Designing a minibinder for a blue copper domain protein from Halorubraceae

An isoleucine on a target loop, flanked by glycine and alanine, offers a hydrophobic knob for a binder to close around. The target is a blue (type 1) copper domain-containing protein from Halorubraceae, and the starting design is a 92-residue minibinder. Every structure and binding effect here is computed, not measured.

Target sequence: MKRRSVLQAIGGGHGLIVAAGLAGCTGRVASTEQSTNTTGTSIEMTIDDVFEPAAVTISTGDRVVWRNVGIAGQDVLTSTHTVTADETRLPEGATYFASGDFTSEQAAREGYVAEERGGIEGGQEYSHTFDVPGRYEYYCIPHESTMRGSITVE

Starting binder: QLEKYMRKFKKLLRELQKEGIKMSTMKDGNYRELSLELNGNEFTAKVNVKKGKIVGMYADLEKEMSKEEEEKMIKLLKEFAKDALKVWKAKQ

Structure prediction before any mutation:
Amino acid sequence: MKRRSVLQAIGGGHGLIVAAGLAGCTGRVASTEQSTNTTGTSIEMTIDDVFEPAAVTISTGDRVVWRNVGIAGQDVLTSTHTVTADETRLPEGATYFASGDFTSEQAAREGYVAEERGGIEGGQEYSHTFDVPGRYEYYCIPHESTMRGSITVE
Amino acid sequence: QLEKYMRKFKKLLRELQKEGIKMSTMKDGNYRELSLELNGNEFTAKVNVKKGKIVGMYADLEKEMSKEEEEKMIKLLKEFAKDALKVWKAKQ
């Protein structure tokens, strides 16, 4: 049961201390989910605008989860990212993948540029399961010159 | 100036993440609410980004925490809010 307490009077004499009369039991379910399954691989999209790790090797059938470790919320303090496969750098027979669930690289890029579709904001995730062995290359559209990664599926 | 503030801000964010502290923001006009959460306990600073000031702070506690731990979270919240305000100001 949450209760609210005021920690500091409003500085500078301008604001008012908002002693919330309605504070408390309003449900705010933070996702504290931790420790995925033993077959999952987690890649961070970091504060420094890189994939970490940038190169991973996984088994056929493994799921990869990309997580933007930036600040959750509608703000400009940390970057929005994408996971966008390079269509010319996929194993034969592989399904194209991109955050936003686009089916081609051109669609992913056009959707992001026009409406930021496929953007992964701070605290959000994207995942994909890799069923075809081979090497996959991908990147983040707004950071494509410096934010790239690879998945090797065995 | 923005690069200096971003570098300092990013260093703080990495430190908070290492301690398992979740960070979030909420926008309301000229105000922002900046929150740090650990173990269900949420510490929030309300700031006025136009004036560059913290205008209030409060905690929503679900679980008991020691006075020392509470004081640590308040200190981190003040740093988080002050550094975020510098970044917002520098982007304007």
């Amino acid at each position: 049961m949450k209760r609210r307490s005021v920690l500091q009077a409003i500085g500078g004499g301008h604001g008012l201390i908002v002693a919330a009369g309605l504070a408390g039991c309003t449900g705010r379910v933070a996702s504290t989910e931790q420790s995925t399954n033993t077959t999952g691989t987690s890649i961070e999209m970091t504060i420094d605008d890189v994939f970490e790790p940038a190169a991973v090797t996984i088994s056929t059938g493994d799921r990869v989860v990309w997580r933007n470790v930036g600040i959750a919320g509608q703000d400009v303090l940390t970057s929005t990212h994408t996971v966008t496969a390079d269509e010319t750098r996929l194993p034969e027979g592989a399904t194209y993948f991109a955050s936003g669930d686009f089916t081609s690289e051109q669609a992913a890029r056009e959707g992001y540029v026009a409406e930021e579709r496929g953007g992964i904001e701070g605290g959000q995730e994207y995942s994909h399961t890799f069923d075809v062995p081979g090497r996959y290359e991908y990147y983040c559209i707004p950071h494509e010159s410096t934010m790239r990664g690879s998945i090797t599926v065995e | 100036q923005l690069e200096k503030y971003m570098r300092k801000f990013k260093k703080l964010l990495r430190e908070l993440q290492k301690e398992g502290i979740k960070m979030s923001t909420m926008k309301d006009g000229n105000y922002r609410e900046l929150s740090l959460e650990l173990n269900g306990n949420e510490f929030t600073a309300k700031v006025n980004v136009k004036k560059g000031k913290i205008v209030g702070m409060y905690a929503d506690l679900e679980k008991e925490m020691s006075k020392e731990e509470e004081e640590k979270m308040i200190k981190l919240l003040k740093e988080f809010a002050k550094d975020a305000l510098k970044v917002w100001k520098a982007k304007q």

The knob is target Ile71, surrounded by binder Phe9, Leu13, Met23 and Phe80. The binder's fourth strand also pairs with a strand near the target's N-terminus. Mutations are always in the binder, and each mutant is compared with the current lead, initially the starting design.

Problem: Ala59, in the fourth strand, pairs its backbone with target Ser5 and packs against Leu7. Judge the Ala59 to Gln mutant: does predicted binding drop?

Solution: No, it climbs, and this becomes the current lead. Gln59 keeps the same contacts, so the gain has no clear local cause. Elsewhere, contacts rearrange, and binder Thr25 gains backbone pairing with target Gln74, which may help.

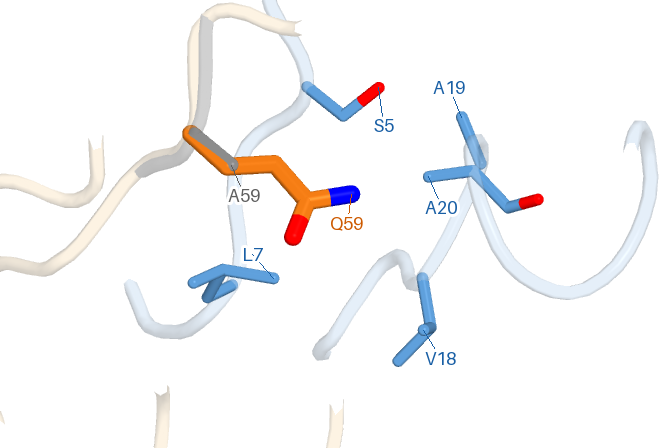
Ala59 to Gln near target Ser5 and Leu7, with the old side chain gray, the new one orange and target residues blue. Dashes in these pictures mark polar contacts in a single prediction; the description keeps to bonds found in a majority of the models.

Problem: Binder Met26, Gly56 and Ala84 graze target Gln74, Gln8 and Leu77, respectively, while Glu70 has no steady contact. What is your best estimate for Met26 to Tyr, Gly56 to Leu, Glu70 to Phe and Ala84 to Asp together?

Solution: They weaken binding greatly, by this estimate. No reliable bound arrangement emerges. A charge beside hydrophobic Leu77 could be costly, but no mutation can be singled out.

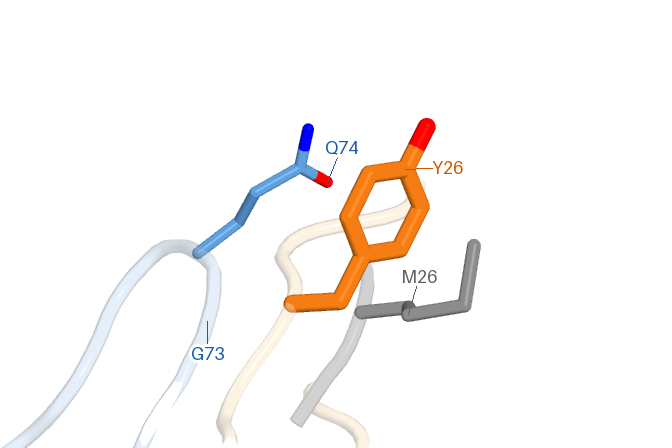
Met26 to Tyr, overlaid on the earlier pose beside target Gly73 and Gln74.

Problem: Binder Arg32 forms a salt bridge with target Asp75, Val87 packs against Leu77, and Glu64 and Glu70 lack steady contacts. Do Arg32 to Asn, Glu64 to Tyr, Glu70 to Tyr and Val87 to Phe improve predicted affinity?

Solution: No, it is far poorer, and the model cannot place the binder with confidence. Losing the positive charge or crowding Leu77 might each contribute.

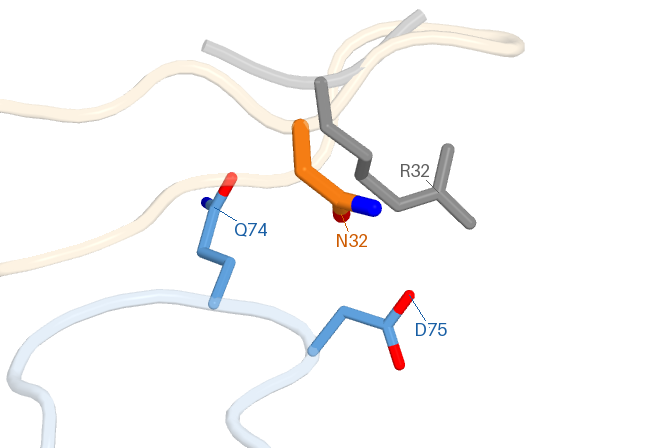
Arg32 to Asn, overlaid on the earlier pose beside target Gln74 and Asp75.

Problem: Ala84, in the second helix, only brushes target Leu77. Can I order Ala84 to Leu without worrying about losing binding?

Solution: No, predicted binding drops sharply, and no dependable complex is found. Both leucine and the earlier aspartate are larger than alanine, suggesting that space is tight here.

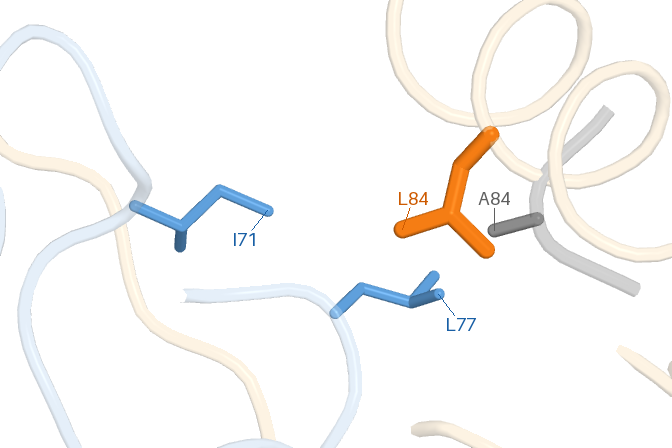
Ala84 to Leu near target Ile71 and Leu77.

Problem: Arg32, in the second strand, lies against target Asp75 and pairs with its charge. Would you kindly tell me whether the Arg32 to Leu mutant binds more tightly or more loosely than the current lead?

Solution: Much more loosely, the prediction says. Leu32 merely grazes target Leu77, the salt bridge is gone, and binder Trp88 loses its hydrogen bond to Asp75. New hydrogen bonds elsewhere apparently cannot make up for leaving this acid without its partners.

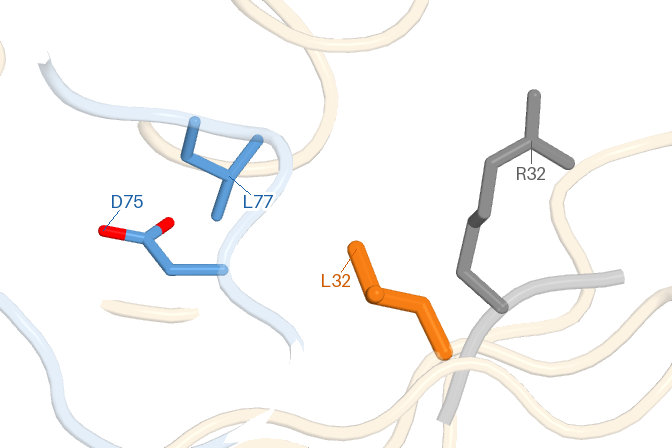
Arg32 to Leu near target Asp75 and Leu77.

Problem: Binder Met23 packs against target Ile71 and pairs with Ala72, while Met57 pairs with Leu7 and Gln8. Phe43 grazes Leu7, and Ile21 has no steady contact. Judge Ile21 to Val, Met23 to Phe, Phe43 to Val and Met57 to Tyr: does predicted binding drop?

Solution: Yes, steeply, leaving no trustworthy pose. Rigid rings may fit poorly where flexible methionines sat, though the other mutations could also matter.

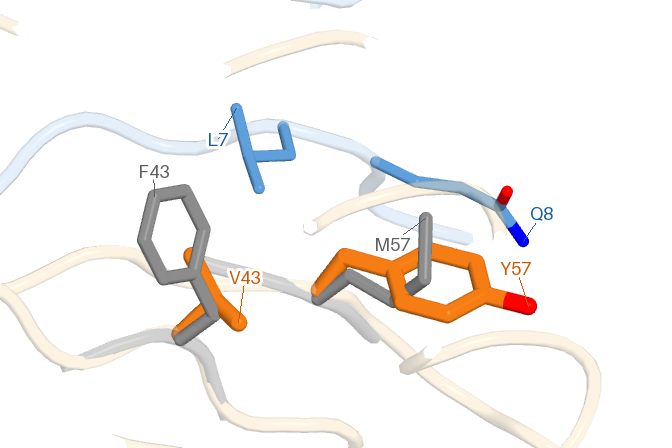
Met57 to Tyr and Phe43 to Val, overlaid on the earlier pose beside target Leu7 and Gln8.

Problem: Gln17, in the first helix, hydrogen bonds to target Glu44 and rests against Val69. Would you estimate that Gln17 to Asn strengthens, weakens or preserves binding?

Solution: It strengthens binding greatly, by this estimate, and joins Gln59 in the current lead. Asn17 hydrogen bonds to the Val69 backbone, and binder Met23 gains contact with target Gly70. Glutamine made that hydrogen bond in the starting design too, so the shorter amide may simply hold it with less strain.

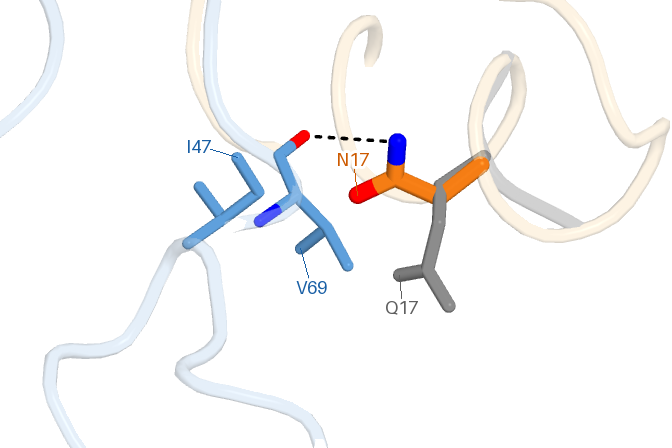
Gln17 to Asn near target Ile47 and Val69.

Problem: Glu62, in a binder loop, packs against target Lys2. Does Glu62 to Gln give better predicted affinity than the current lead has?

Solution: No, about equal affinity, so Glu62 stays. Gln62 still touches Lys2, suggesting that this contact depends little on charge.

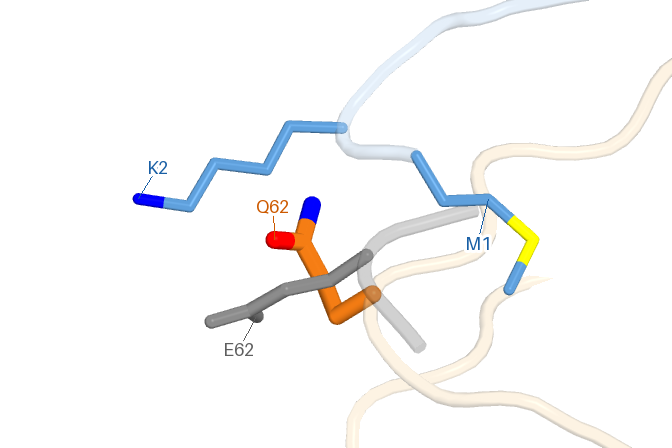
Glu62 to Gln near target Met1 and Lys2.

Problem: Lys10, in the first helix, packs against target Ile47. Can I order Lys10 to Pro without risking binding?

Solution: No, binding is expected to fall heavily, and no convincing complex forms in the model. Proline lacks a backbone amide hydrogen and probably distorts a helix that carries several interface residues.

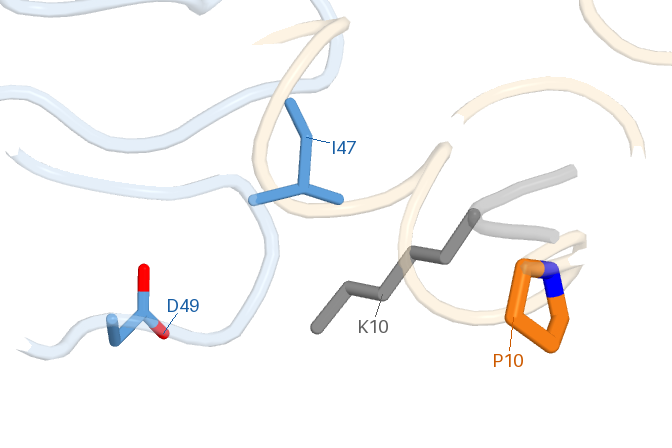
Lys10 to Pro, overlaid on the earlier pose beside target Ile47 and Asp49.

Problem: Binder Arg14, Arg32 and Asp60 form salt bridges with target Asp48, Asp75 and Arg4, respectively, and Met57 pairs with Leu7 and Gln8. Would you tell me whether Arg14 to Val, Arg32 to Tyr, Met57 to Trp and Asp60 to Trp tighten or loosen binding?

Solution: They loosen it greatly in the model, and the binder shifts. Val14 still touches target Ile47, Trp57 touches Gln8 and Trp60 meets Arg3, while Tyr32 has no steady partner. The salt bridges and the backbone pairing at position 57 disappear, which probably explains much of the loss.

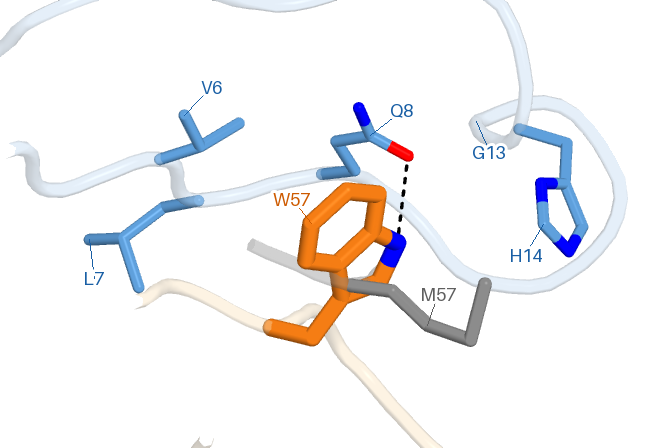
Met57 to Trp near target Val6, Leu7 and Gln8.

Problem: Binder Met23 and Phe80 press on target Ile71, Met57 lies along Leu7 and Gln8, and Glu33 has no steady contact. Judge Met23 to Phe, Glu33 to Asn, Met57 to Phe and Phe80 to Tyr: does predicted binding drop?

Solution: Yes, by a wide margin, with no reliable placement. Aromatics again replace both methionines, but a new hydroxyl near Ile71 is another possible cause.

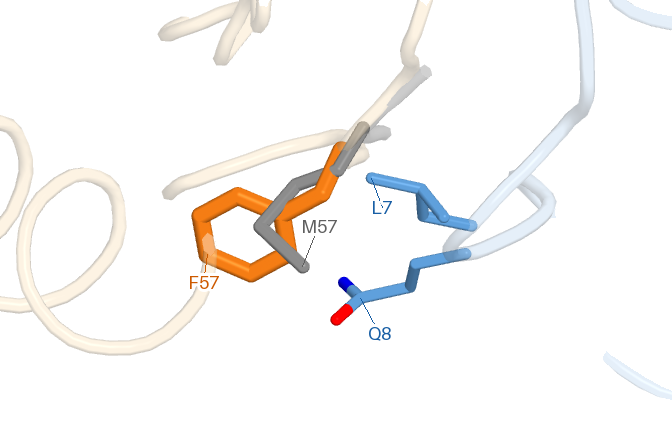
Met57 to Phe, overlaid on the earlier pose beside target Leu7 and Gln8.

Problem: Binder Ser24 packs against target Ala72 and Gly56 grazes Gln8, while Glu15 and Lys22 lack steady contacts. What is your estimate for Glu15 to Lys, Lys22 to Thr, Ser24 to Gln and Gly56 to Lys?

Solution: They strengthen binding, by this estimate, and all four enter the current lead. Gln24 only brushes target Ile71 and Ala72, Lys56 brushes Gln8, and the others still have no steady partner. The contacts do not explain the gain.

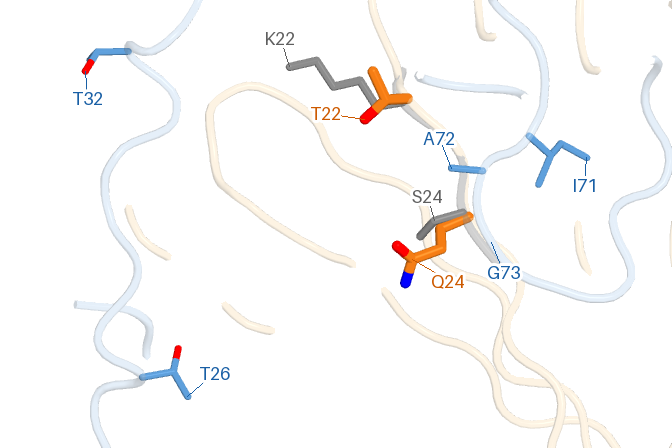
Ser24 to Gln and Lys22 to Thr near target Ile71, Ala72 and Gly73.

Problem: Gln24, in the first strand, lightly touches target Ile71 and Ala72. Does Gln24 to Lys improve predicted affinity?

Solution: No, it is far poorer. Lys24 makes the same light contacts, while binder Trp88 loses a hydrogen bond to the target Asp75 backbone. Positive charge may be unwelcome here, but so small a contact change leaves the cause uncertain.

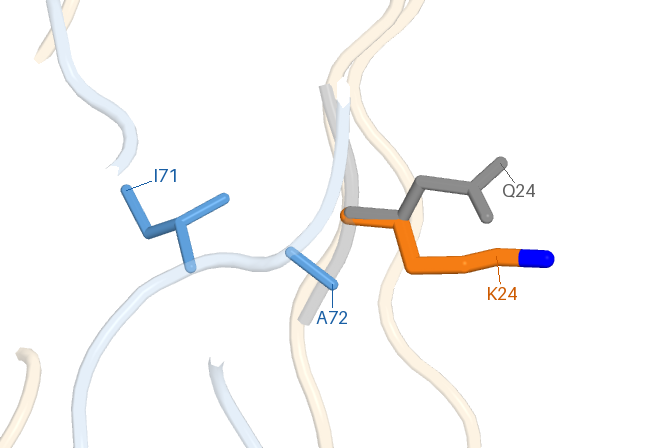
Gln24 to Lys near target Ile71 and Ala72.

Problem: Binder Phe9 packs against target Ile71 and Leu77, Met26 against Gln74 and Tyr58 against Arg4, while Lys78 grazes Gln8. Can I safely order Phe9 to Leu, Met26 to Thr, Tyr58 to Trp and Lys78 to Gln?

Solution: No, predicted binding falls sharply and the binder moves. Leu9 trades target Ile71 for Ile47, Thr26 loses contact, Trp58 stays on Arg4, and Gln78 reaches Ala9 and Ile10. Binder Arg14 also loses its salt bridge. The shift may cost more than the new contacts return.

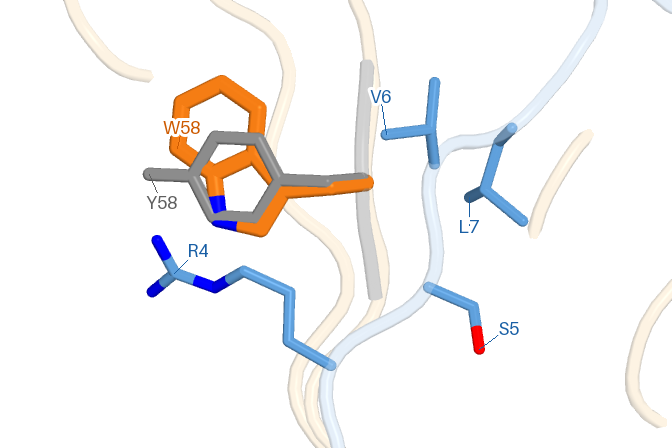
Tyr58 to Trp near target Arg4, Ser5 and Val6.

Problem: Arg14, in the first helix, packs against target Ile47 and forms a salt bridge with Asp48. Would you kindly say whether the Arg14 to Trp mutant binds more tightly or more loosely?

Solution: Far more loosely, as modelled, with no credible pose. Like valine earlier, tryptophan cannot pair with the acid's charge, which is a likely reason.

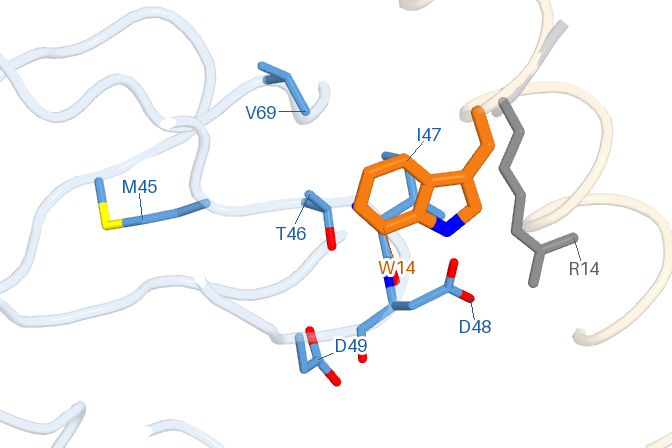
Arg14 to Trp, overlaid on the earlier pose beside target Ile47, Asp48 and Asp49.

The best design carries Glu15 to Lys, Gln17 to Asn, Lys22 to Thr, Ser24 to Gln, Gly56 to Lys and Ala59 to Gln. It is predicted to bind far better than the start, with a confidently modelled interface.

Final binder: QLEKYMRKFKKLLRKLNKEGITMQTMKDGNYRELSLELNGNEFTAKVNVKKGKIVKMYQDLEKEMSKEEEEKMIKLLKEFAKDALKVWKAKQ

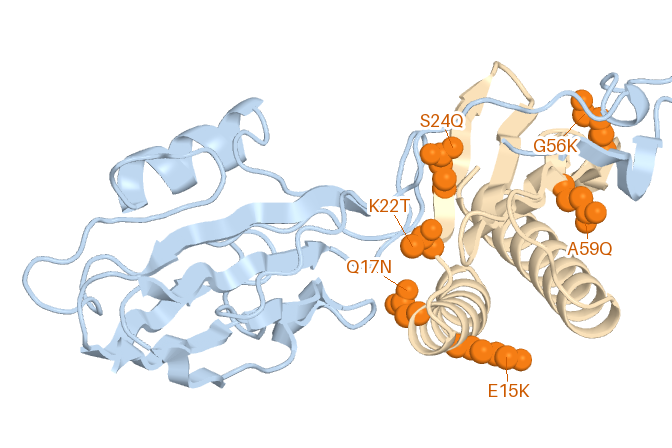
The final complex, with the target pale blue, the binder pale orange and side chains that differ from the start as orange spheres.

The predictions favor a hydrophobic cradle for target Ile71 and Leu77, built from binder Phe9, Leu13, Met23, Phe80, Val87 and Trp88, with a small residue at 84. They favor arginines at binder positions 14 and 32 for target Asp48 and Asp75, and a short amide at 17 for the Val69 backbone. Backbone pairing completes the interface: the binder's first strand follows target Ala72 and Gln74, and its fourth follows Arg3 through Ile10, with Gln59 preferred over alanine and Asp60 facing target Arg4.

They disfavor proline at binder position 10, lysine at 24, larger residues at 84 and loss of either arginine. Aromatics at 23 and 57 also look risky, though they appear only alongside other mutations.